Student: What stands out at this site is a phenylalanine on a target helix, surrounded by the starting design's hydrophobic side chains. The target is an archaeal winged helix-turn-helix transcriptional regulator, and the design is a 74-residue minibinder.

Target: MNLEPGNLVIQFFSSLADKTRLKIVLSLAEKPRTVNEIHNHLGKNNLTLSAISHQLKHLSDLNIVSYEKNGKEKLFSLSENICWCILKDAFSQFGRKVKIECKKCGESRK

Starting design: DDEEEQEVLLITFALFLHFIRSYRRRLRRSSGGGDSVLTAEELESIFEEMVRWYRRNIKNPRLRREMDRMLREL

Co-folded model of the target and the binder:
């Protein structure tokens, strides 16, 4: 089981400060995706489906992503329990716009 | 290439600084709340630890100057 709240914060940002995991999170910020769709979206390097699946399990254990079953495959998405509005603000600092649905803050912060 | 990957890291640094900024503001407002899971002391320890980590992992001079700018504006 997870530990002190400070440890959860460090785990959260340490997880996001990984090149592969951040790319996975960003791909899910656009829309929900299966493992195959994430693999195809990332396209690069020698990432295997197994490696992406392991990264998704890590993110799921930290409640960063969640999934629902879609037939035989899992459809992954960003966890709705987290306020993702912070991603919008951060990306806008780099001139990038992302579509992120934020249930925690309501729609008024668009 | 390596520069693009380090730009991704810098984006997560911006996210982290945004979290720090927001949490500091929350701590200033929460005099009687108890909504805050972290004390100010804990937050600053996390901040220092993560800044050290980012400095070790972003080597590109342009991106390091941008990191330093973000820290000054914090």
């Amino acid at each position: 089981m997870n530990l002190e709240p400070g440890n959860l914060v460090i785990q959260f940002f340490s997880s996001l400060a990984d090149k592969t995991r951040l790319k996975i999170v960003l791909s899910l910020a656009e829309k929900p995706r299966t493992v195959n769709e994430i693999h195809n979206h990332l396209g690069k390097n020698n990432l295997t489906l197994s490696a992406i699946s392991h990264q998704l399990k890590h993110l799921s254990d930290l409640n960063i992503v969640s999934y629902e079953k879609n037939g035989k495959e899992k459809l992954f998405s960003l966890s709705e329990n987290i306020c993702w509005c912070i991603l919008k603000d951060a990306f806008s600092q780099f001139g990038r716009k992302v579509k992120i649905e934020c249930k925690k803050c309501g729609e008024s912060r668009k | 290439d390596d520069e693009e990957e380090q730009e991704v890291l810098l984006i997560t640094f911006a996210l982290f600084l945004h979290f720090i900024r927001s949490y500091r503001r929350r701590l200033r407002r929460s005099s009687g709340g108890g909504d805050s899971v972290l004390t100010a002391e804990e937050l600053e320890s996390i901040f220092e630890e993560m800044v050290r980590w980012y400095r070790r992992n972003i080597k590109n001079p342009r991106l390091r100057r941008e990191m330093d700018r973000m820290l000054r504006e914090l």

Tutor: That residue is target F13, which meets L15, F16 and F19 from the binder's first helix and M50 from its second. Every structure and binding effect we discuss comes from computation, not from experiment. Each mutant is built on the current lead and compared with it.

Student: How would you classify I to V at binder position 11: affinity-enhancing, affinity-reducing or neutral?

Tutor: Neutral, by prediction. I11, in the first helix, rests against target F91 and F94, and valine reaches both. This aromatic patch seems content with a branched side chain one carbon smaller. The starting design remains the current lead.

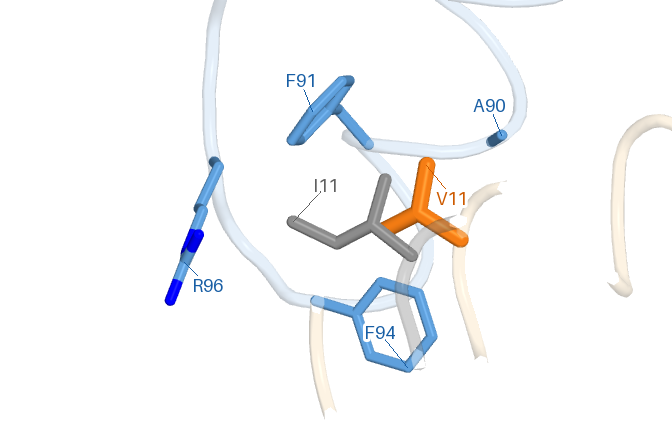
Close-up of I to V at position 11, with the old side chain gray, the new one orange, and target A90, F91, F94 and R96 blue. Dashes in these pictures mark polar contacts in a single prediction; a bond that most other predictions lack is treated as absent in the text.

Student: Is E to D at position 5 harmful or helpful to the complex?

Tutor: Neither; it is modelled as roughly neutral. E5 lies against target K19, and the shorter aspartate keeps that contact while adding a salt bridge. Exposed charge pairs compete with water, which may be why this one earns so little. E5 stays.

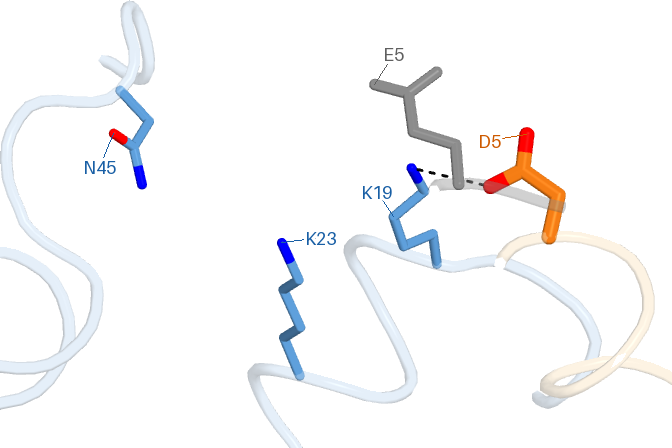
E to D at position 5, with target K19, K23 and N45.

Student: Tell me whether a mutant gains or loses affinity with E to F at position 7, F to Y at position 19 and Y to L at position 54.

Tutor: It is predicted to lose affinity and is dropped. In the current lead, E7 forms a salt bridge with target R96, F19 touches target V9 and F13, and Y54 meets target A17. Phenylalanine cannot make that bridge, but the mutant has no reliable placement and the blame cannot be divided.

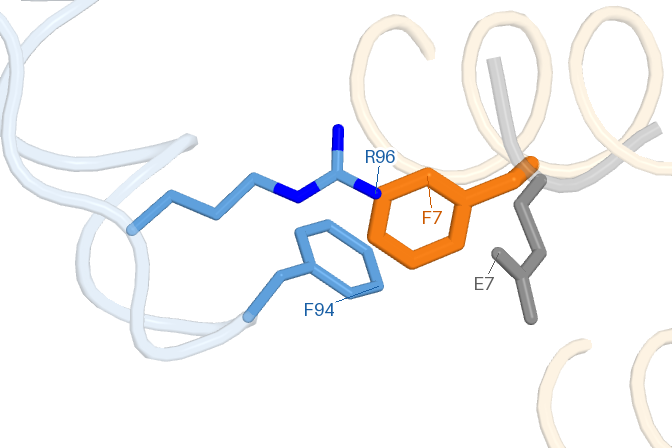
E to F at position 7, laid onto the earlier design's pose, with target F94 and R96.

Student: Could E to Y at position 4 boost binding?

Tutor: No, it likely reduces binding in the model, so E4 stays. This first-helix glutamate has no steady target contact in the starting design, and the mutant's pose is uncertain. The swap removes a negative charge, but the contacts don't explain the loss.

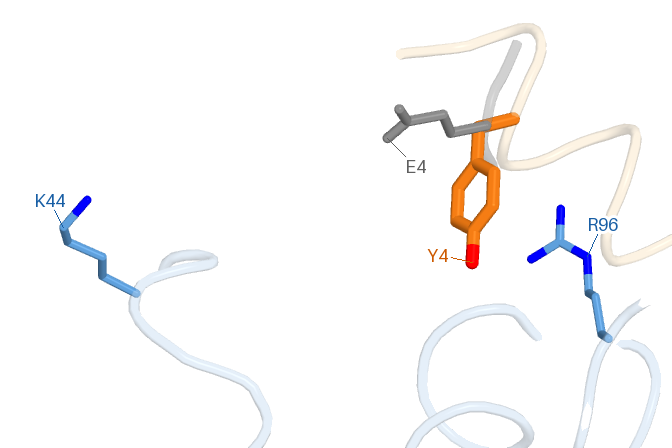
E to Y at position 4, with target K44 and R96.

Student: Which way does binding move with Y to I at position 54?

Tutor: Neither way, in the prediction. Isoleucine gives up this second-helix position's contact with target A17. Meanwhile, binder T12 gains contact with target F13 and a hydrogen bond to the backbone of target L16, and binder E49 reaches target I10. These may offset the loss. The current lead keeps Y54.

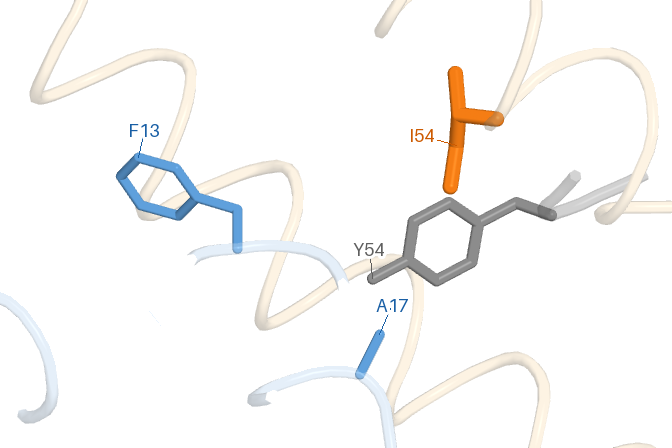
Y to I at position 54, with target F13 and A17.

Student: How would you classify T to A at position 12, F to Y at position 19 and I to L at position 46 together?

Tutor: As affinity-reducing, by computation, so none is kept. Binder T12 sits against target L16, A17 and L22, F19 against target V9 and F13, and I46 against target G6 and V9. Alanine might underfill its space, or leucine might fit differently, but no dependable pose emerges and no swap is isolated.

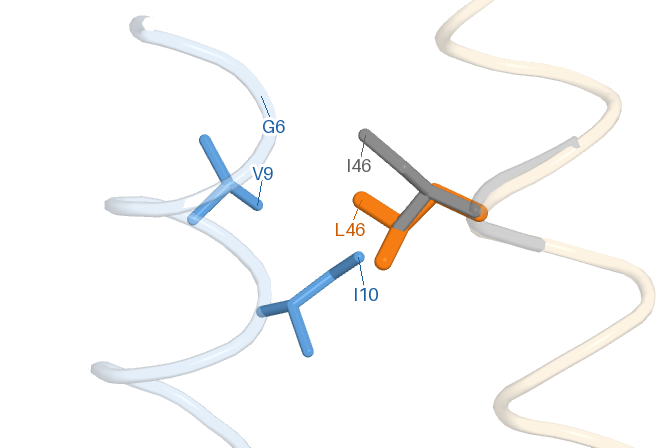
I to L at position 46, laid onto the earlier design's pose, with target G6, V9 and I10.

Student: Is it harmful or helpful to combine E to K at position 7, A to G at position 14 and F to Y at position 19?

Tutor: Harmful, the prediction says, and the current lead stands. Lysine puts a positive charge where E7 pairs with target R96. Glycine tends to loosen helices, and replaces an alanine that grazes target A90 and Q93. Tyrosine adds a hydroxyl to the ring by target V9 and F13. Any could contribute, and the pose is too uncertain to say.

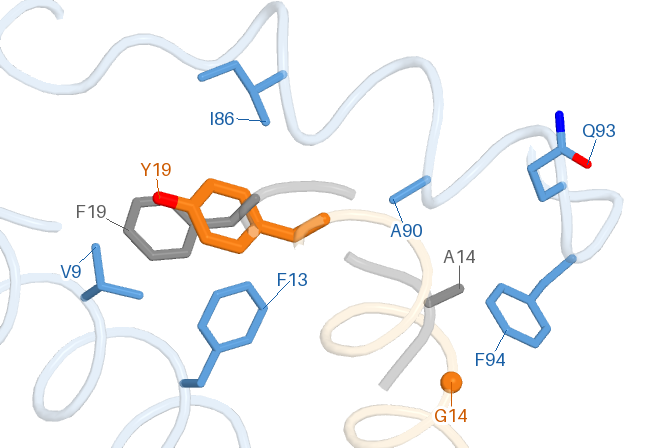
F to Y at position 19 and A to G at position 14, with target V9, F13, I86, A90, Q93 and F94.

Student: Does N to R at position 57 gain or lose affinity?

Tutor: It gains predicted affinity, and this mutant becomes the current lead. Neither side chain steadily touches the target, but along the same helix, binder E49 picks up target I10 and binder W53 picks up target S14. Arginine favors helices more than asparagine does, so the effect may be indirect, through a better-seated second helix.

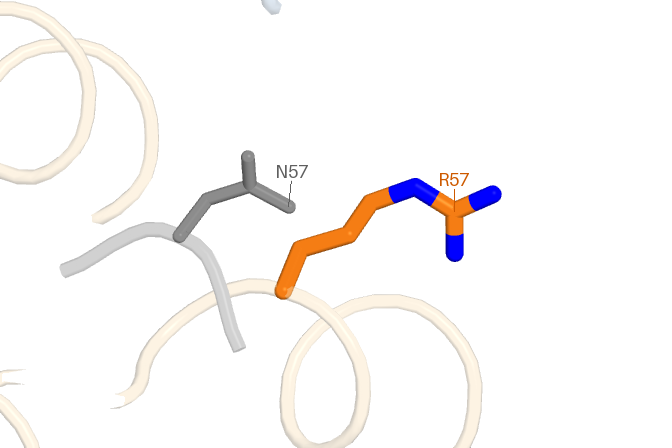
N to R at position 57, with no target residue close enough to be drawn.

Student: Could M to Q at position 50 boost binding?

Tutor: No, binding is expected to weaken, so M50 stays. Glutamine touches target I10 just as methionine does, but binder E49 loses target I10 and binder W53 loses target S14. A polar amide probably suits this greasy spot less well and unsettles its neighbors.

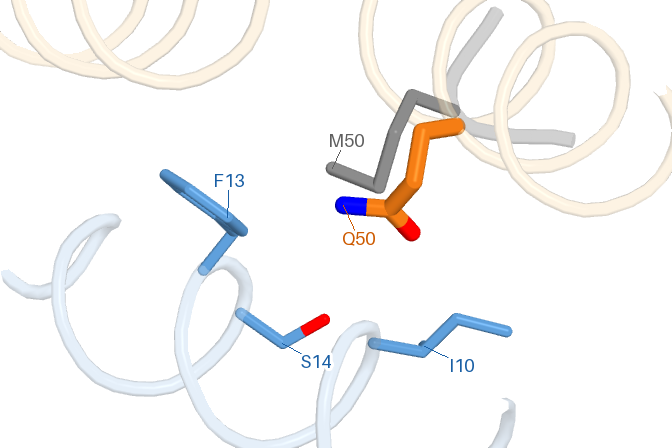
M to Q at position 50, with target I10, F13 and S14.

Student: In which direction does F to K at position 16 take binding?

Tutor: Sharply downward, as modelled, and it is rejected. Binder F16 lies against target F13, ring to ring, whereas the lysine mutant finds no trustworthy pose. Losing the aromatic partner and pushing a charge into hydrophobic surroundings is the likely cost.

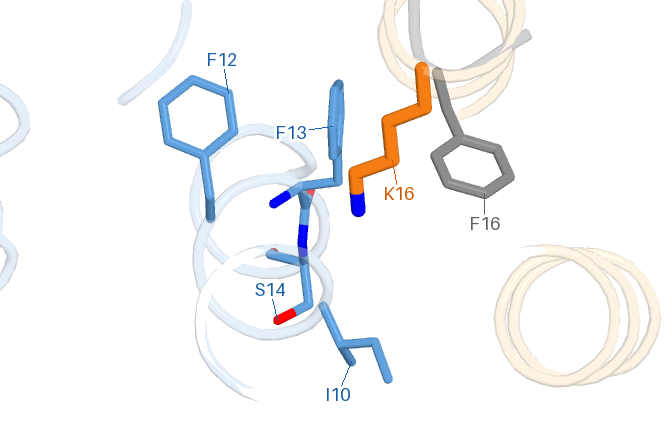
F to K at position 16, laid onto the earlier design's pose, with target I10, F12, F13 and S14.

Student: How would you classify E to M at position 5?

Tutor: As neutral for predicted affinity, so it is not adopted. In the current lead, E5 has no steady target contact. Methionine leans on target K19, while binder E4 moves its salt bridge from target K19 to K23. Simply touching that lysine appears to add little.

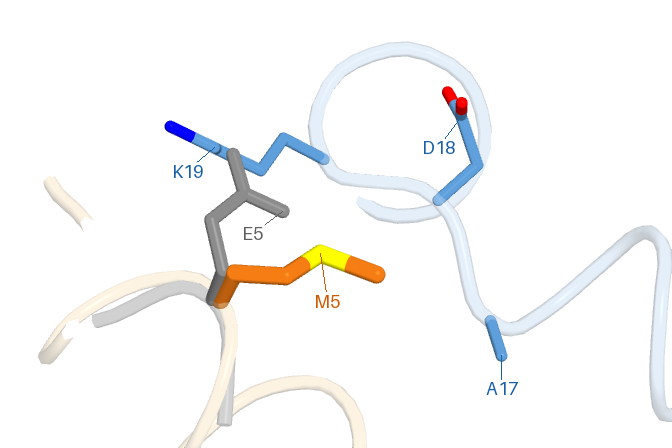
E to M at position 5, with the old binder laid onto the new pose, beside target A17, D18 and K19.

Student: Is W to I at position 53 harmful or helpful?

Tutor: Harmful to the computed complex, so W53 stays. Its broad ring covers target S14 and A17, while isoleucine only brushes target I10 and S14. Those small residues, S14 and A17, presumably leave a gap that takes a large side chain to bridge.

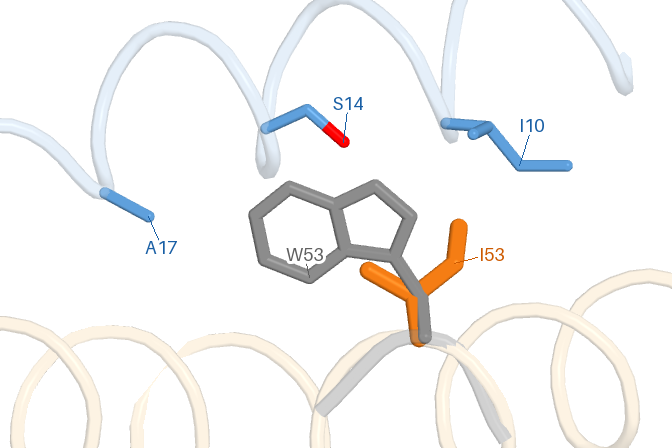
W to I at position 53, with target I10, S14 and A17.

Student: Tell me whether affinity is gained or lost with L to I at position 15, F to Y at position 16 and E to D at position 49.

Tutor: A great deal is lost in the prediction, and all are discarded. In the current lead, L15 meets target L87 and A90, F16 meets target F13, and E49 meets target I10. The mutant cannot be placed with confidence. The lysine result makes added polarity at position 16 a suspect, but branching at 15 or shorter reach at 49 could also matter.

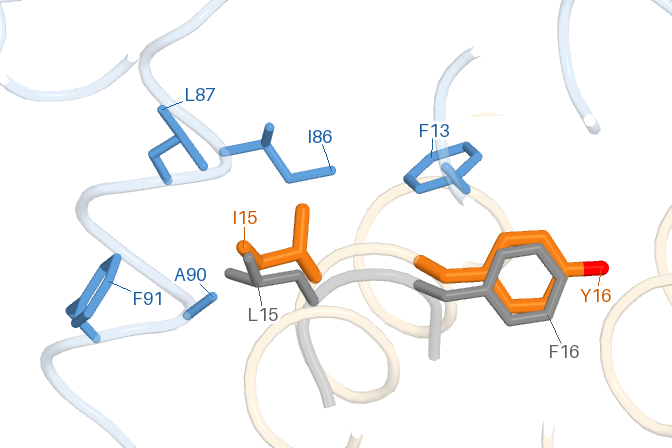
L to I at position 15 and F to Y at position 16, with target F13, I86, L87, A90 and F91.

Student: Could H to R at position 18 boost binding?

Tutor: No, modelled binding likely stays level. Arginine keeps histidine's contact with target I86 and extends to a salt bridge with target D89. Binder E4 also pairs with target K23, and binder L15 reaches target F13. Again an added charge pair brings no clear benefit, and H18 stays.

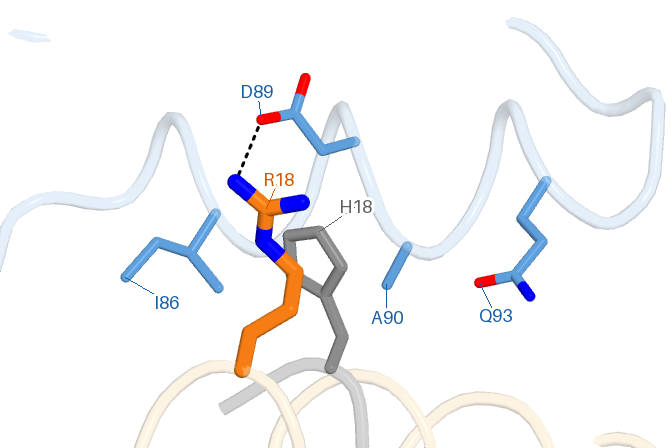
H to R at position 18, with target I86, D89, A90 and Q93.

Student: What is the direction of any change with V to R at position 8?

Tutor: Steeply downward for predicted binding, so V8 stays. It nestles among target D18, K19 and L22, and with arginine no convincing pose remains. The nearby aspartate might look like a partner, but the space probably cannot take so long a side chain, and the target lysine may repel it.

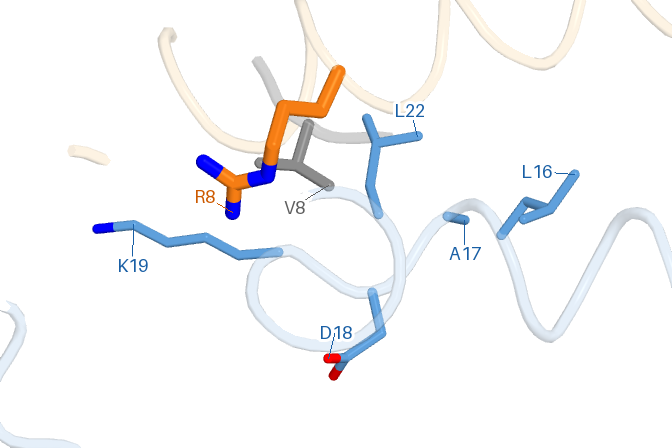
V to R at position 8, with target L16, A17, D18, K19 and L22.

Student: How would you classify E to Q at position 5?

Tutor: As affinity-enhancing in the model, making it the current lead. Where glutamate has no steady contact, glutamine hydrogen-bonds to the target backbone at A17 and K19. Its amide can donate hydrogen bonds, which the glutamate, aspartate and methionine side chains cannot, and that plausibly explains the gain. Binder E4 also shifts from target K19 to K23, and binder L15 reaches target F13, but both changes appear in neutral mutants too.

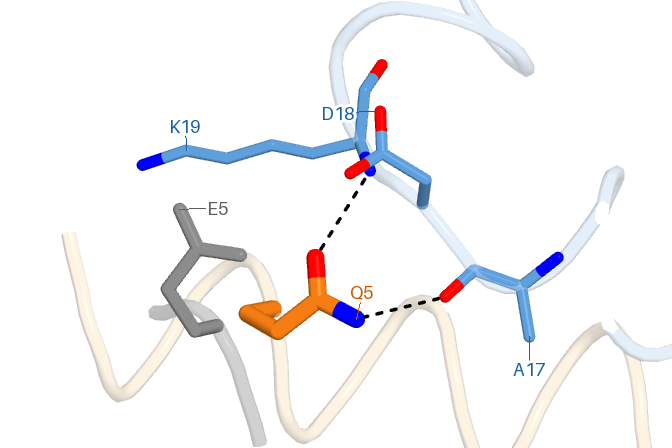
E to Q at position 5, with target A17, D18 and K19.

Student: Is it harmful or helpful to combine T to I at position 12, L to A at position 15 and R to E at position 62?

Tutor: Very helpful, by prediction, and all join the current lead. T12 touches target L16 and A17; isoleucine adds target F13 and L22, replacing a hydroxyl with hydrocarbon in a hydrophobic hollow. L15 contacts target F13, I86, L87 and A90, whereas alanine only skims F13, I86 and A90. Position 62, in the third helix, has no steady target contact either way.

Binder H18 also gains contact with target A90 and a hydrogen bond to target Q93, and binder Y54 bonds to the backbone of target F13. Growing one side chain while trimming its neighbor may let the helix settle closer, though no single swap can be credited.

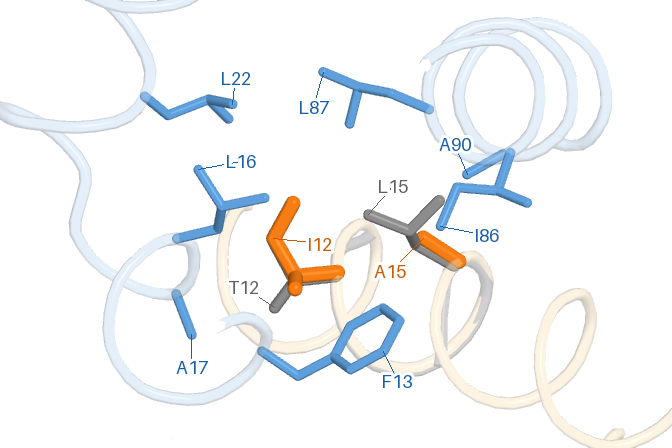
T to I at position 12 and L to A at position 15, with target F13, L16, A17, L22, I86, L87 and A90.

Student: Does F to Y at position 19 gain or lose affinity?

Tutor: Neither; computed affinity is about unchanged, and F19 stays. Both rings lie against target V9 and F13, so the hydroxyl seems tolerated. That casts suspicion on the accompanying swaps in the earlier mutants with this tyrosine, although those were built on a different design.

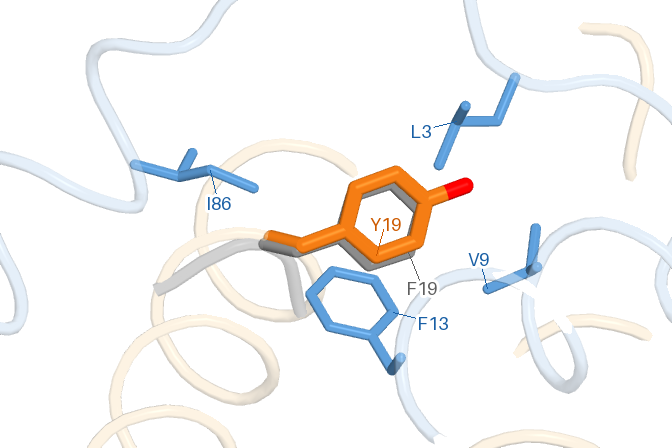
F to Y at position 19, with target L3, V9, F13 and I86.

Student: Which design is best overall?

Tutor: The current lead, carrying Q5, I12, A15, R57 and E62. Its modelled interface is confident, and it is predicted to bind far better than the starting design.

Final design: DDEEQQEVLLIIFAAFLHFIRSYRRRLRRSSGGGDSVLTAEELESIFEEMVRWYRRRIKNPELRREMDRMLREL

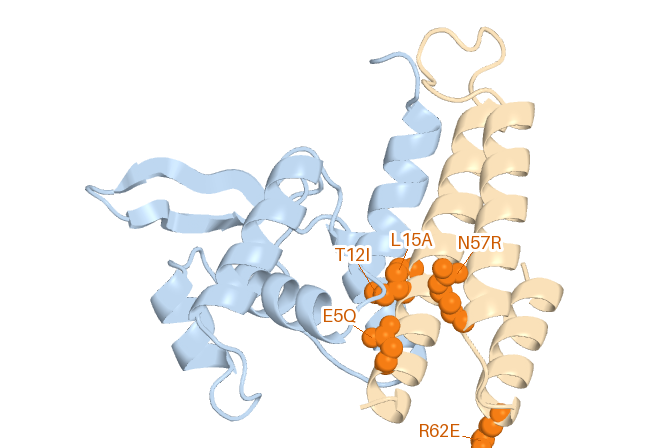
The whole final complex, with the target pale blue, the binder pale orange and side chains that differ from the start as orange spheres.

Student: So what does this target want from a binder?

Tutor: The predictions favor a hydrophobic cover around target F13: phenylalanine at binder position 16, phenylalanine or tyrosine at 19, methionine at 50, and isoleucine at 12 together with alanine at 15. They favor compact valine at 8 by target L22, isoleucine or valine at 11 against target F91 and F94, and bulky tryptophan at 53 over target S14 and A17.

At the rim, they favor glutamine at 5 for bonding to the target backbone, and arginine at 57, apparently as indirect support. The best design also keeps E7 paired with target R96 and H18 bonded to target Q93, though extra salt bridges bring no clear predicted gain. The predictions argue against positive charge at 8 or 16, a polar amide at 50, a smaller side chain at 53 and tyrosine at 4.